An aspartate in a loop, with a glycine on one side and a cysteine on the other, marked the centre of this binding site. The target was a stress-response A/B barrel domain-containing protein from Actinomycetes, and the binder was a nanobody (VHH). No affinities were measured: the structures and binding outcomes here are all predictions.

Target sequence: MLEHYVLFAAAEGRDADLETALAEFTDAIAGDCAALHEISWGRNINPSGLQRGFGHGCLARLDDDGLSQYWDHPAHQRLLGQLDELCSERFAMDHHSGIATAATNLETPTTRSTR

Starting nanobody: QWQLVESGGGLVQAGGSLRLSCTASGFTVRNYAVGWYRQTAGNEREWVAWIYRSGSIVYADSVKGRFTISRDNAKNTVYLQMNSLKPEDTAVYYCAARSYNRRIYKLYTYWGQGTPVTVSS

Backbone model:
Amino acid sequence: MLEHYVLFAAAEGRDADLETALAEFTDAIAGDCAALHEISWGRNINPSGLQRGFGHGCLARLDDDGLSQYWDHPAHQRLLGQLDELCSERFAMDHHSGIATAATNLETPTTRSTR
Amino acid sequence: QWQLVESGGGLVQAGGSLRLSCTASGFTVRNYAVGWYRQTAGNEREWVAWIYRSGSIVYADSVKGRFTISRDNAKNTVYLQMNSLKPEDTAVYYCAARSYNRRIYKLYTYWGQGTPVTVSS
């Protein structure tokens, strides 16, 4: 799996608009994009002072080769068209899941595909 | 009781064609994102061709120009036309549908039983 993170710094006065855009984006892409297995977004509630101005985040769990389908999805393209106005800055990070935990015996309480 | 039943797999020579069918019951394919995955021995399933809820279509790079996905809403059926088949297309092909329950934030994938495709050189 590919773990795809984006942190957002909302433009001044735009926090509520960014939240609306993220909610609409996640509702439209969840259950629609084949490469997408989990998605969540929220406010940065970290208490440590290390937020560096990033007040929101979005985490997507994708197939290892799924980033292009996710990126090109119409809901994601719509979000991209909004973000230049809604955000002053963004930060993105990707990593593969499970590399350090190849022999996991611990199951997390996460949403899973039905087989 | 959502069900997906694949058919149309078999043995074909390289350069040949096959058409896979997936008939759904318990839901209407028009209302959900649906498509095809494949799995080769010793590997994870990979998506191949997909129809978004809007009706928009996407393909994995390895099959673009060779495979065509379509659906017939009257028959509640999804098709995969596979042309110019190569030995590396040998896999078990699975029909899949996605749903999302936003009340509990849970994604579901429903799978068919799979239909084997073997492409010989």

Residues are numbered sequentially along each chain, not by an antibody scheme. In the starting model, that aspartate, target D32, was surrounded by binder A33 from CDR1 and W50, Y52 and R53 from CDR2. The binder's framework residues Y37 and W47 met target A34, while CDR3 reached target residues from D27 to H37. Each step made one mutation in the baseline, meaning the best design up to that point.

With V58F, the binder was predicted to rank far below the starting design. This framework valine had rested against target Q69, and with phenylalanine in its place no reliable bound arrangement emerged. The ring may have been too bulky, though there were no new contacts to confirm that. Valine was retained.

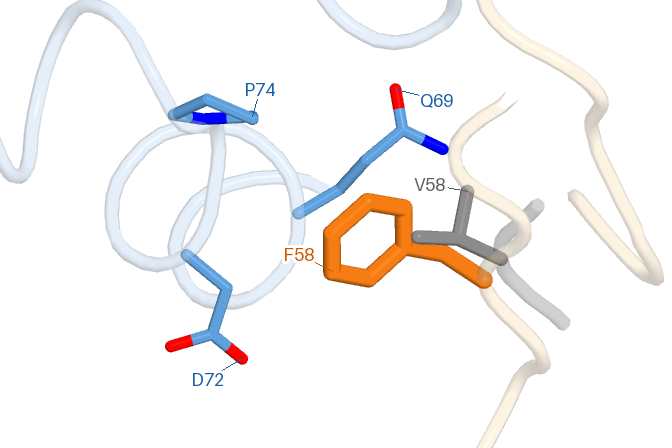
V58F near target Q69, D72 and P74, with the old side chain in gray, the new one in orange and target residues in blue. In every panel, a dashed line is a polar contact in that particular model; the description keeps to bonds found in a majority of the models.

For the Y105R variant, predicted affinity rose. The CDR3 tyrosine had made no consistent contact, and the arginine only grazed target W41. Elsewhere, binder R98 gained packing against target A34, and binder V58 left target Q69. A positive charge may have suited this acidic surface, but the contacts offered no clear explanation. Y105R entered the baseline.

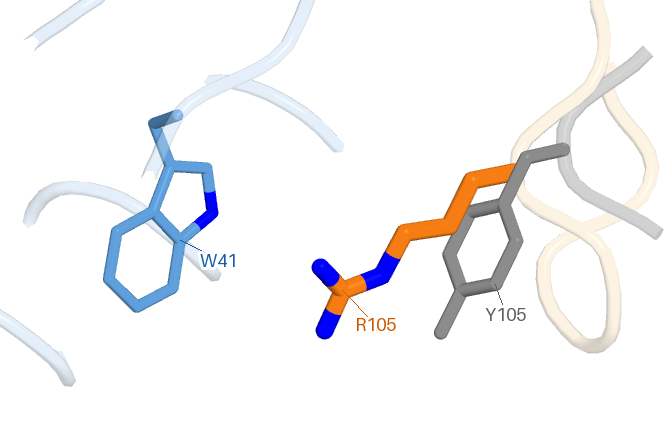
Y105R shown with target W41.

Taken on its own, W50G appeared in the model to disfavor binding strongly. The CDR2 tryptophan had hydrogen-bonded to the backbone of target D32 and lain against target A34, whereas the glycine variant could not be placed with confidence. An indole offers both an NH donor and a broad nonpolar face, and removing it probably left a hollow in the interface. The baseline kept W50.

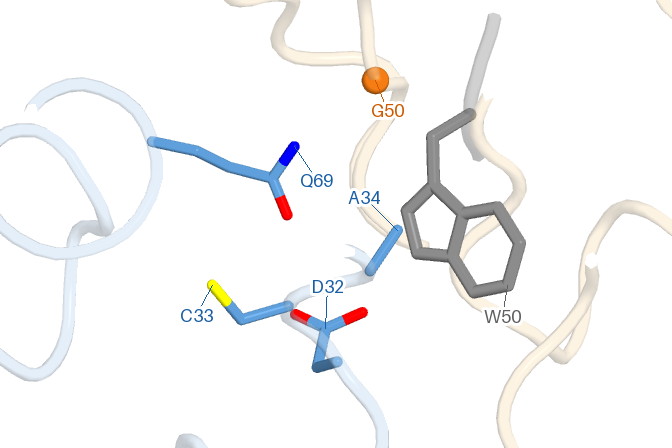
W50G with target D32, C33, A34 and Q69.

The next step tried L107I, and binding rose, per the model. In the baseline, this CDR3 leucine touched target A30, G31 and H37. Isoleucine kept those contacts and added target L36 and E38. The two side chains are equal in size, but isoleucine branches closer to the backbone, so the gain plausibly came from a better fit where the target's loop becomes a strand. L107I was carried forward with Y105R.

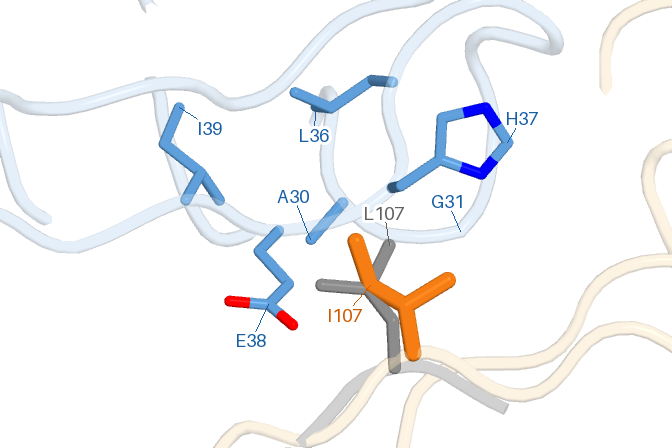
L107I beside target A30, G31 and L36 through I39.

The A33K variant's predicted grip on the target was far looser than the baseline's. The small CDR1 alanine had sat directly against target D32, and lysine yielded no dependable complex. A positive charge beside an aspartate can be favorable, but only if the side chain carrying it fits, and here it probably did not. Alanine stayed.

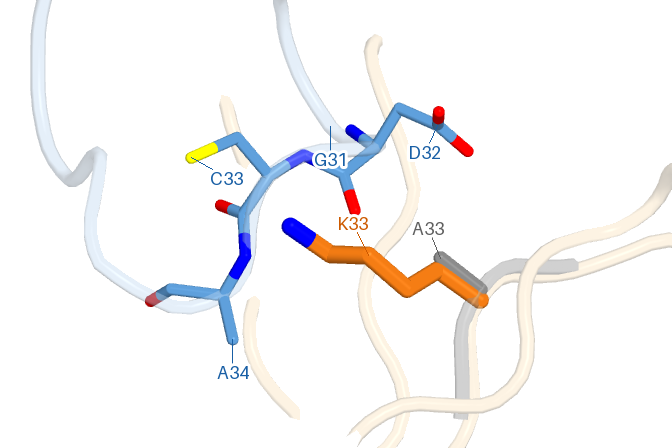
A33K laid onto the earlier design's pose, with target G31, D32, C33 and A34.

With R98K, the binder ranked above the baseline in predicted binding. The CDR3 arginine had packed against target G31 and A34, with hydrogen bonds to H37 and to the backbones of A34 and L36. Lysine kept the packing, extended it to target C33, and retained only the hydrogen bond to L36. Its slimmer tip may have settled into the loop well enough to outweigh the lost bonds. The baseline became R98K/Y105R/L107I.

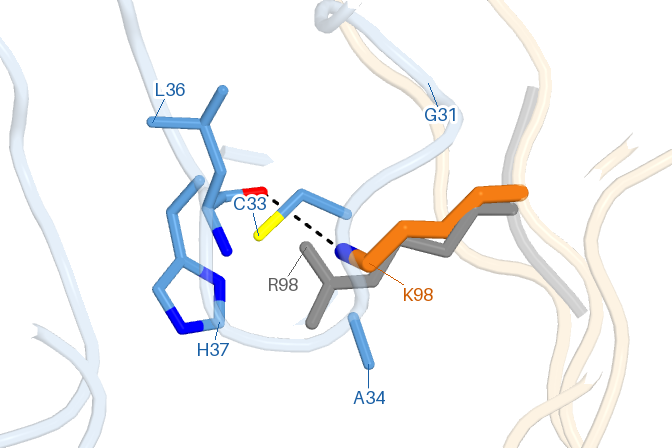
R98K among target G31, C33, A34, L36 and H37.

For the I107Y variant, computed affinity fell sharply. Tyrosine still touched target A30 and E38 and formed a hydrogen bond to the backbone of I39, but it gave up isoleucine's contacts with G31, L36 and H37. Binder K98 also lost its bond to target L36. The long, flat ring seemed to spoil a close fit, and new packing by binder Y52 and V58 did not compensate. Isoleucine was kept.

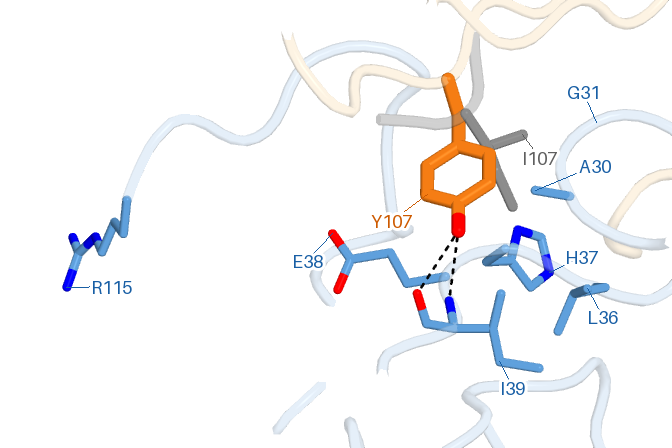
I107Y with target A30, G31, L36 through I39, and R115.

By itself, W50S was predicted to disfavor binding heavily. Serine lost tryptophan's bond to the target D32 backbone and only brushed target A34. Hydrogen bonds from binder Y37 and R53 to the backbones of target A34 and G31, respectively, also disappeared, as did the close approach of two negative charges, binder E46 and target D65. Together with W50G, this suggested that the large ring helped seat the whole loop. The mutation was dropped.

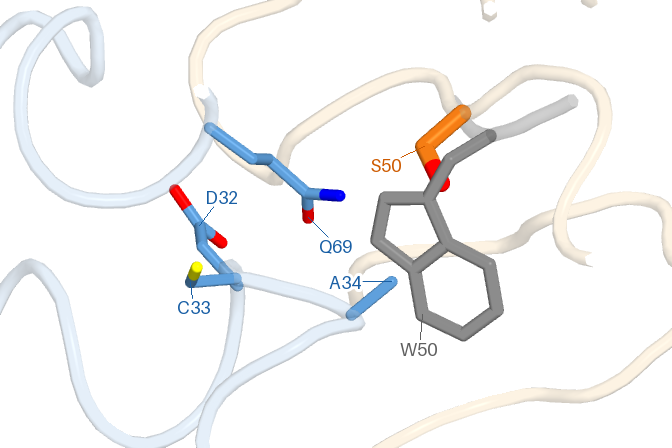
W50S beside target D32, C33, A34 and Q69.

When Y52L was tried, modelled binding dropped. Leucine preserved this CDR2 tyrosine's contacts with target D32 and H73 and even added P74. However, binder W50 lost its hydrogen bond to the D32 backbone, and binder I107 came away from target G31. The flat aromatic ring may have supported the surrounding geometry better than a branched side chain could. Tyrosine remained.

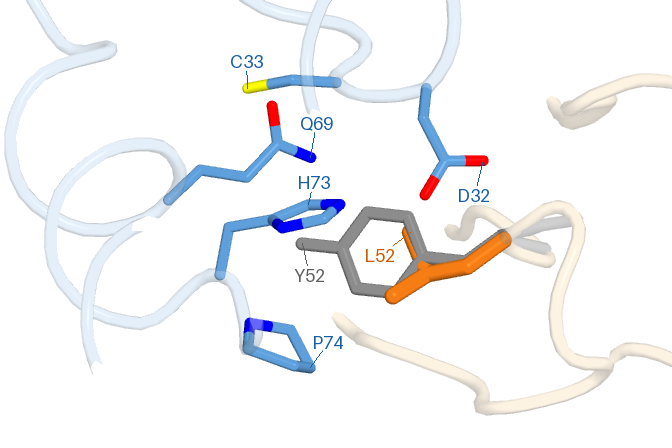
Y52L with target D32, C33, Q69, H73 and P74.

The Y100F variant's computed grip was about as tight as before. Either ring at this CDR3 position lay against target A30, which suggested that the tyrosine hydroxyl contributed little. Binder R105 gained a hydrogen bond to target T26 and a salt bridge to D27, and binder Y52 reached target P74, all without evident benefit. The baseline was unchanged.

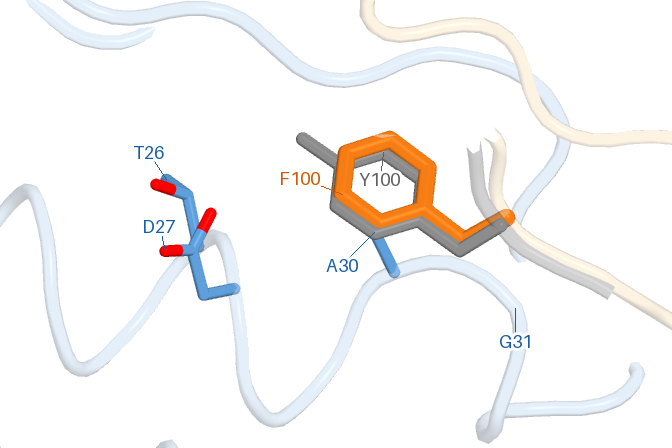
Y100F near target T26, D27, A30 and G31.

With S99D, the binder was predicted to rank alongside the baseline. Serine and aspartate at this CDR3 position both made only glancing contact with target G31, though binder I107 lost its packing there. The added negative charge probably lay too far from the target's acidic side chains to matter much. Serine stayed in place.

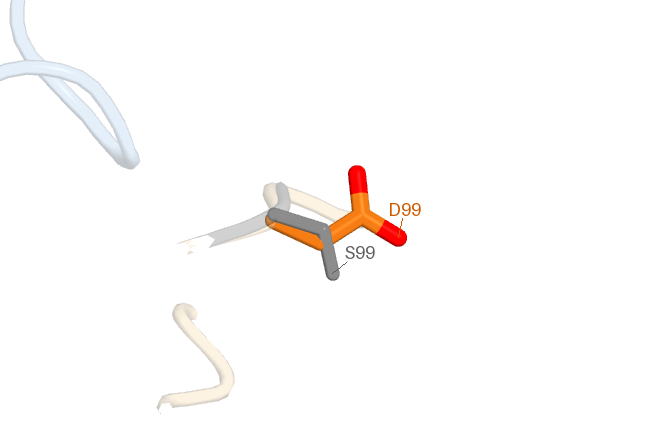
S99D, with no target residue close enough to be drawn.

For the A33H variant, expected affinity fell steeply. Where alanine had fitted against target D32, histidine left the model without a trustworthy binding position. Histidine differs from lysine in shape and is usually uncharged, so their shared result pointed toward size as the problem. The mutation was not kept.

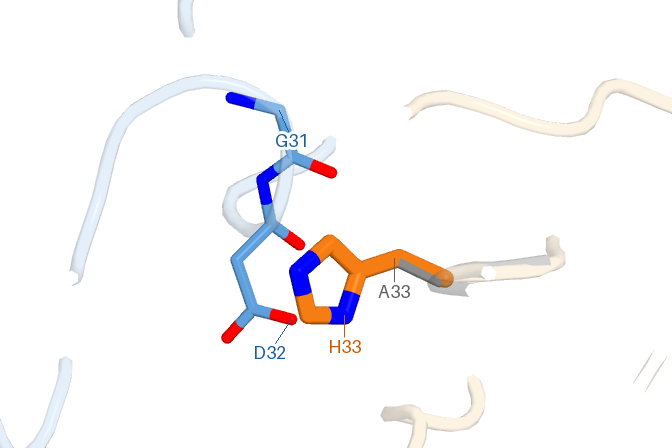
A33H laid onto the earlier design's pose, with target G31 and D32.

On its own, A33G appeared to weaken predicted binding greatly. Glycine only skimmed target G31 and D32, and binder I107 lost its contact with G31, although binder V58 regained target Q69. Crowding could not explain this result. Alanine's methyl group probably filled a small space against D32, and glycine may also have made the binder's backbone too flexible. Alanine was again retained.

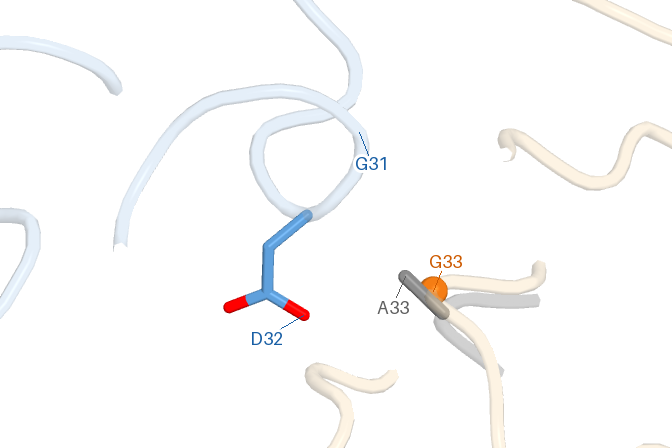
A33G beside target G31 and D32.

Another step tried A33Q, and binding dropped a long way, per the model. Glutamine still touched target D32, and binder V58 met target Q69. But binder R53 lost both its salt bridge to D32 and its hydrogen bond to the target G31 backbone, and binder I107 also left G31. The longer side chain seemed to disturb its neighbours' hold on the loop, so the baseline stood.

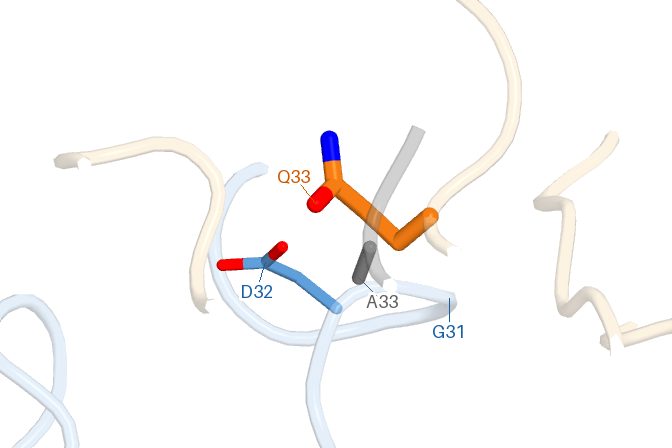
A33Q with target G31 and D32.

The R102S variant's modelled grip was neither clearly tighter nor looser than the baseline's. The CDR3 arginine had leaned on target D27, a helix residue, and formed a salt bridge with it, while serine made no lasting contact. Salt bridges exposed to water often contribute little net energy, which may have been the case here. R102S was not carried forward.

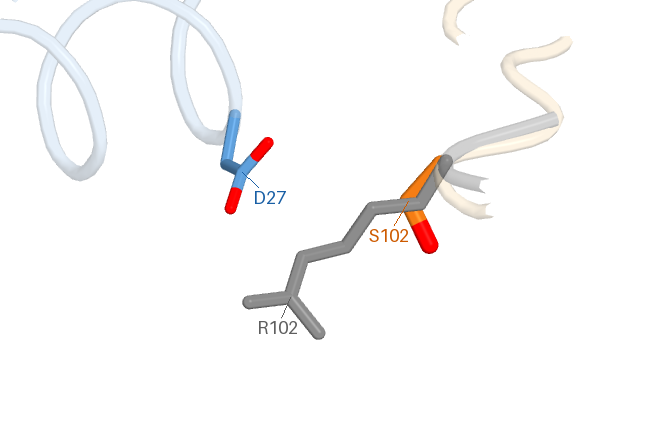
R102S shown with target D27.

With R102K, the binder ranked about level with the baseline in predicted binding. Lysine reproduced arginine's packing and salt bridge with target D27, and binder Y52 picked up target P74. Since keeping the charge and removing it gave similar results, this ion pair seemed dispensable. Arginine remained.

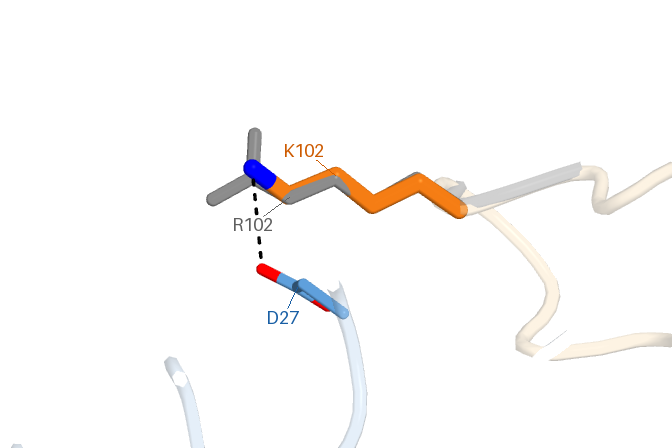
R102K beside target D27.

For the I104T variant, predicted affinity stayed level. Neither isoleucine nor the smaller, more polar threonine engaged the target consistently, so this CDR3 side chain probably lay outside the working interface. The baseline kept isoleucine.

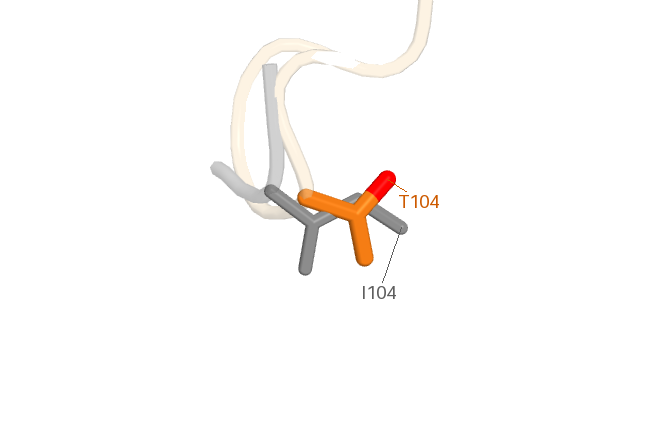
I104T, with no target residue near enough to be shown.

Taken alone, R102Y appeared binding-neutral in the model. Tyrosine gave up arginine's packing and salt bridge with target D27 and found no stable contact of its own. The position had thus tolerated small, charged and aromatic side chains, as might be expected at the rim of an interface. The baseline did not change.

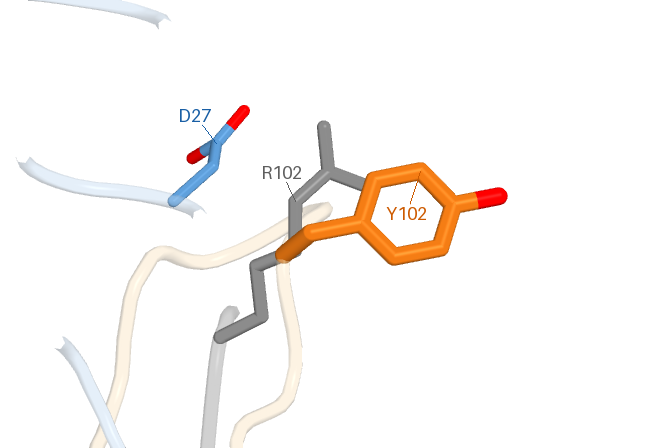
R102Y with target D27.

The best design overall was R98K/Y105R/L107I, with all three mutations in CDR3. It ranked far above the starting design in predicted binding, and its interface was modelled with confidence.

Final nanobody: QWQLVESGGGLVQAGGSLRLSCTASGFTVRNYAVGWYRQTAGNEREWVAWIYRSGSIVYADSVKGRFTISRDNAKNTVYLQMNSLKPEDTAVYYCAAKSYNRRIRKIYTYWGQGTPVTVSS

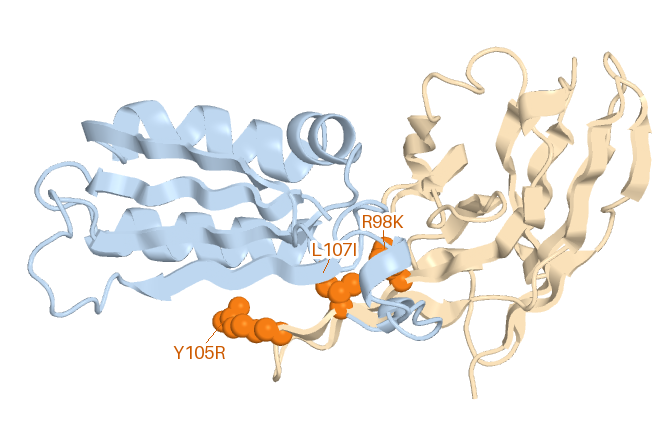
The final complex, with the target in pale blue, the binder in pale orange and the side chains of R98K/Y105R/L107I as orange spheres.

The predictions favored a binder that fitted closely around the target's loop from A30 to L36, with D32 at its centre. Binder position 33 needed alanine, since glycine and every larger residue tried fared far worse. Tryptophan was strongly preferred to small residues at binder position 50, and tyrosine was preferred to leucine at 52. Binder R53 paired with target D32 and hydrogen-bonded to the nearby backbone, while binder Y37 and W47 held target A34, although these three were never varied.

In the binder's CDR3, the predictions favored lysine at 98 against the loop, isoleucine at 107 where loop meets strand, and arginine over tyrosine at 105, for less certain reasons. Either aromatic ring tried served at 100, and positions 99, 102 and 104 tolerated the changes made. The things to avoid were resizing binder A33, hollowing out W50, and placing large rings at 58 or 107. On this target, predicted binding appeared to depend more on a snug fit around the loop than on additional hydrogen bonds or peripheral salt bridges.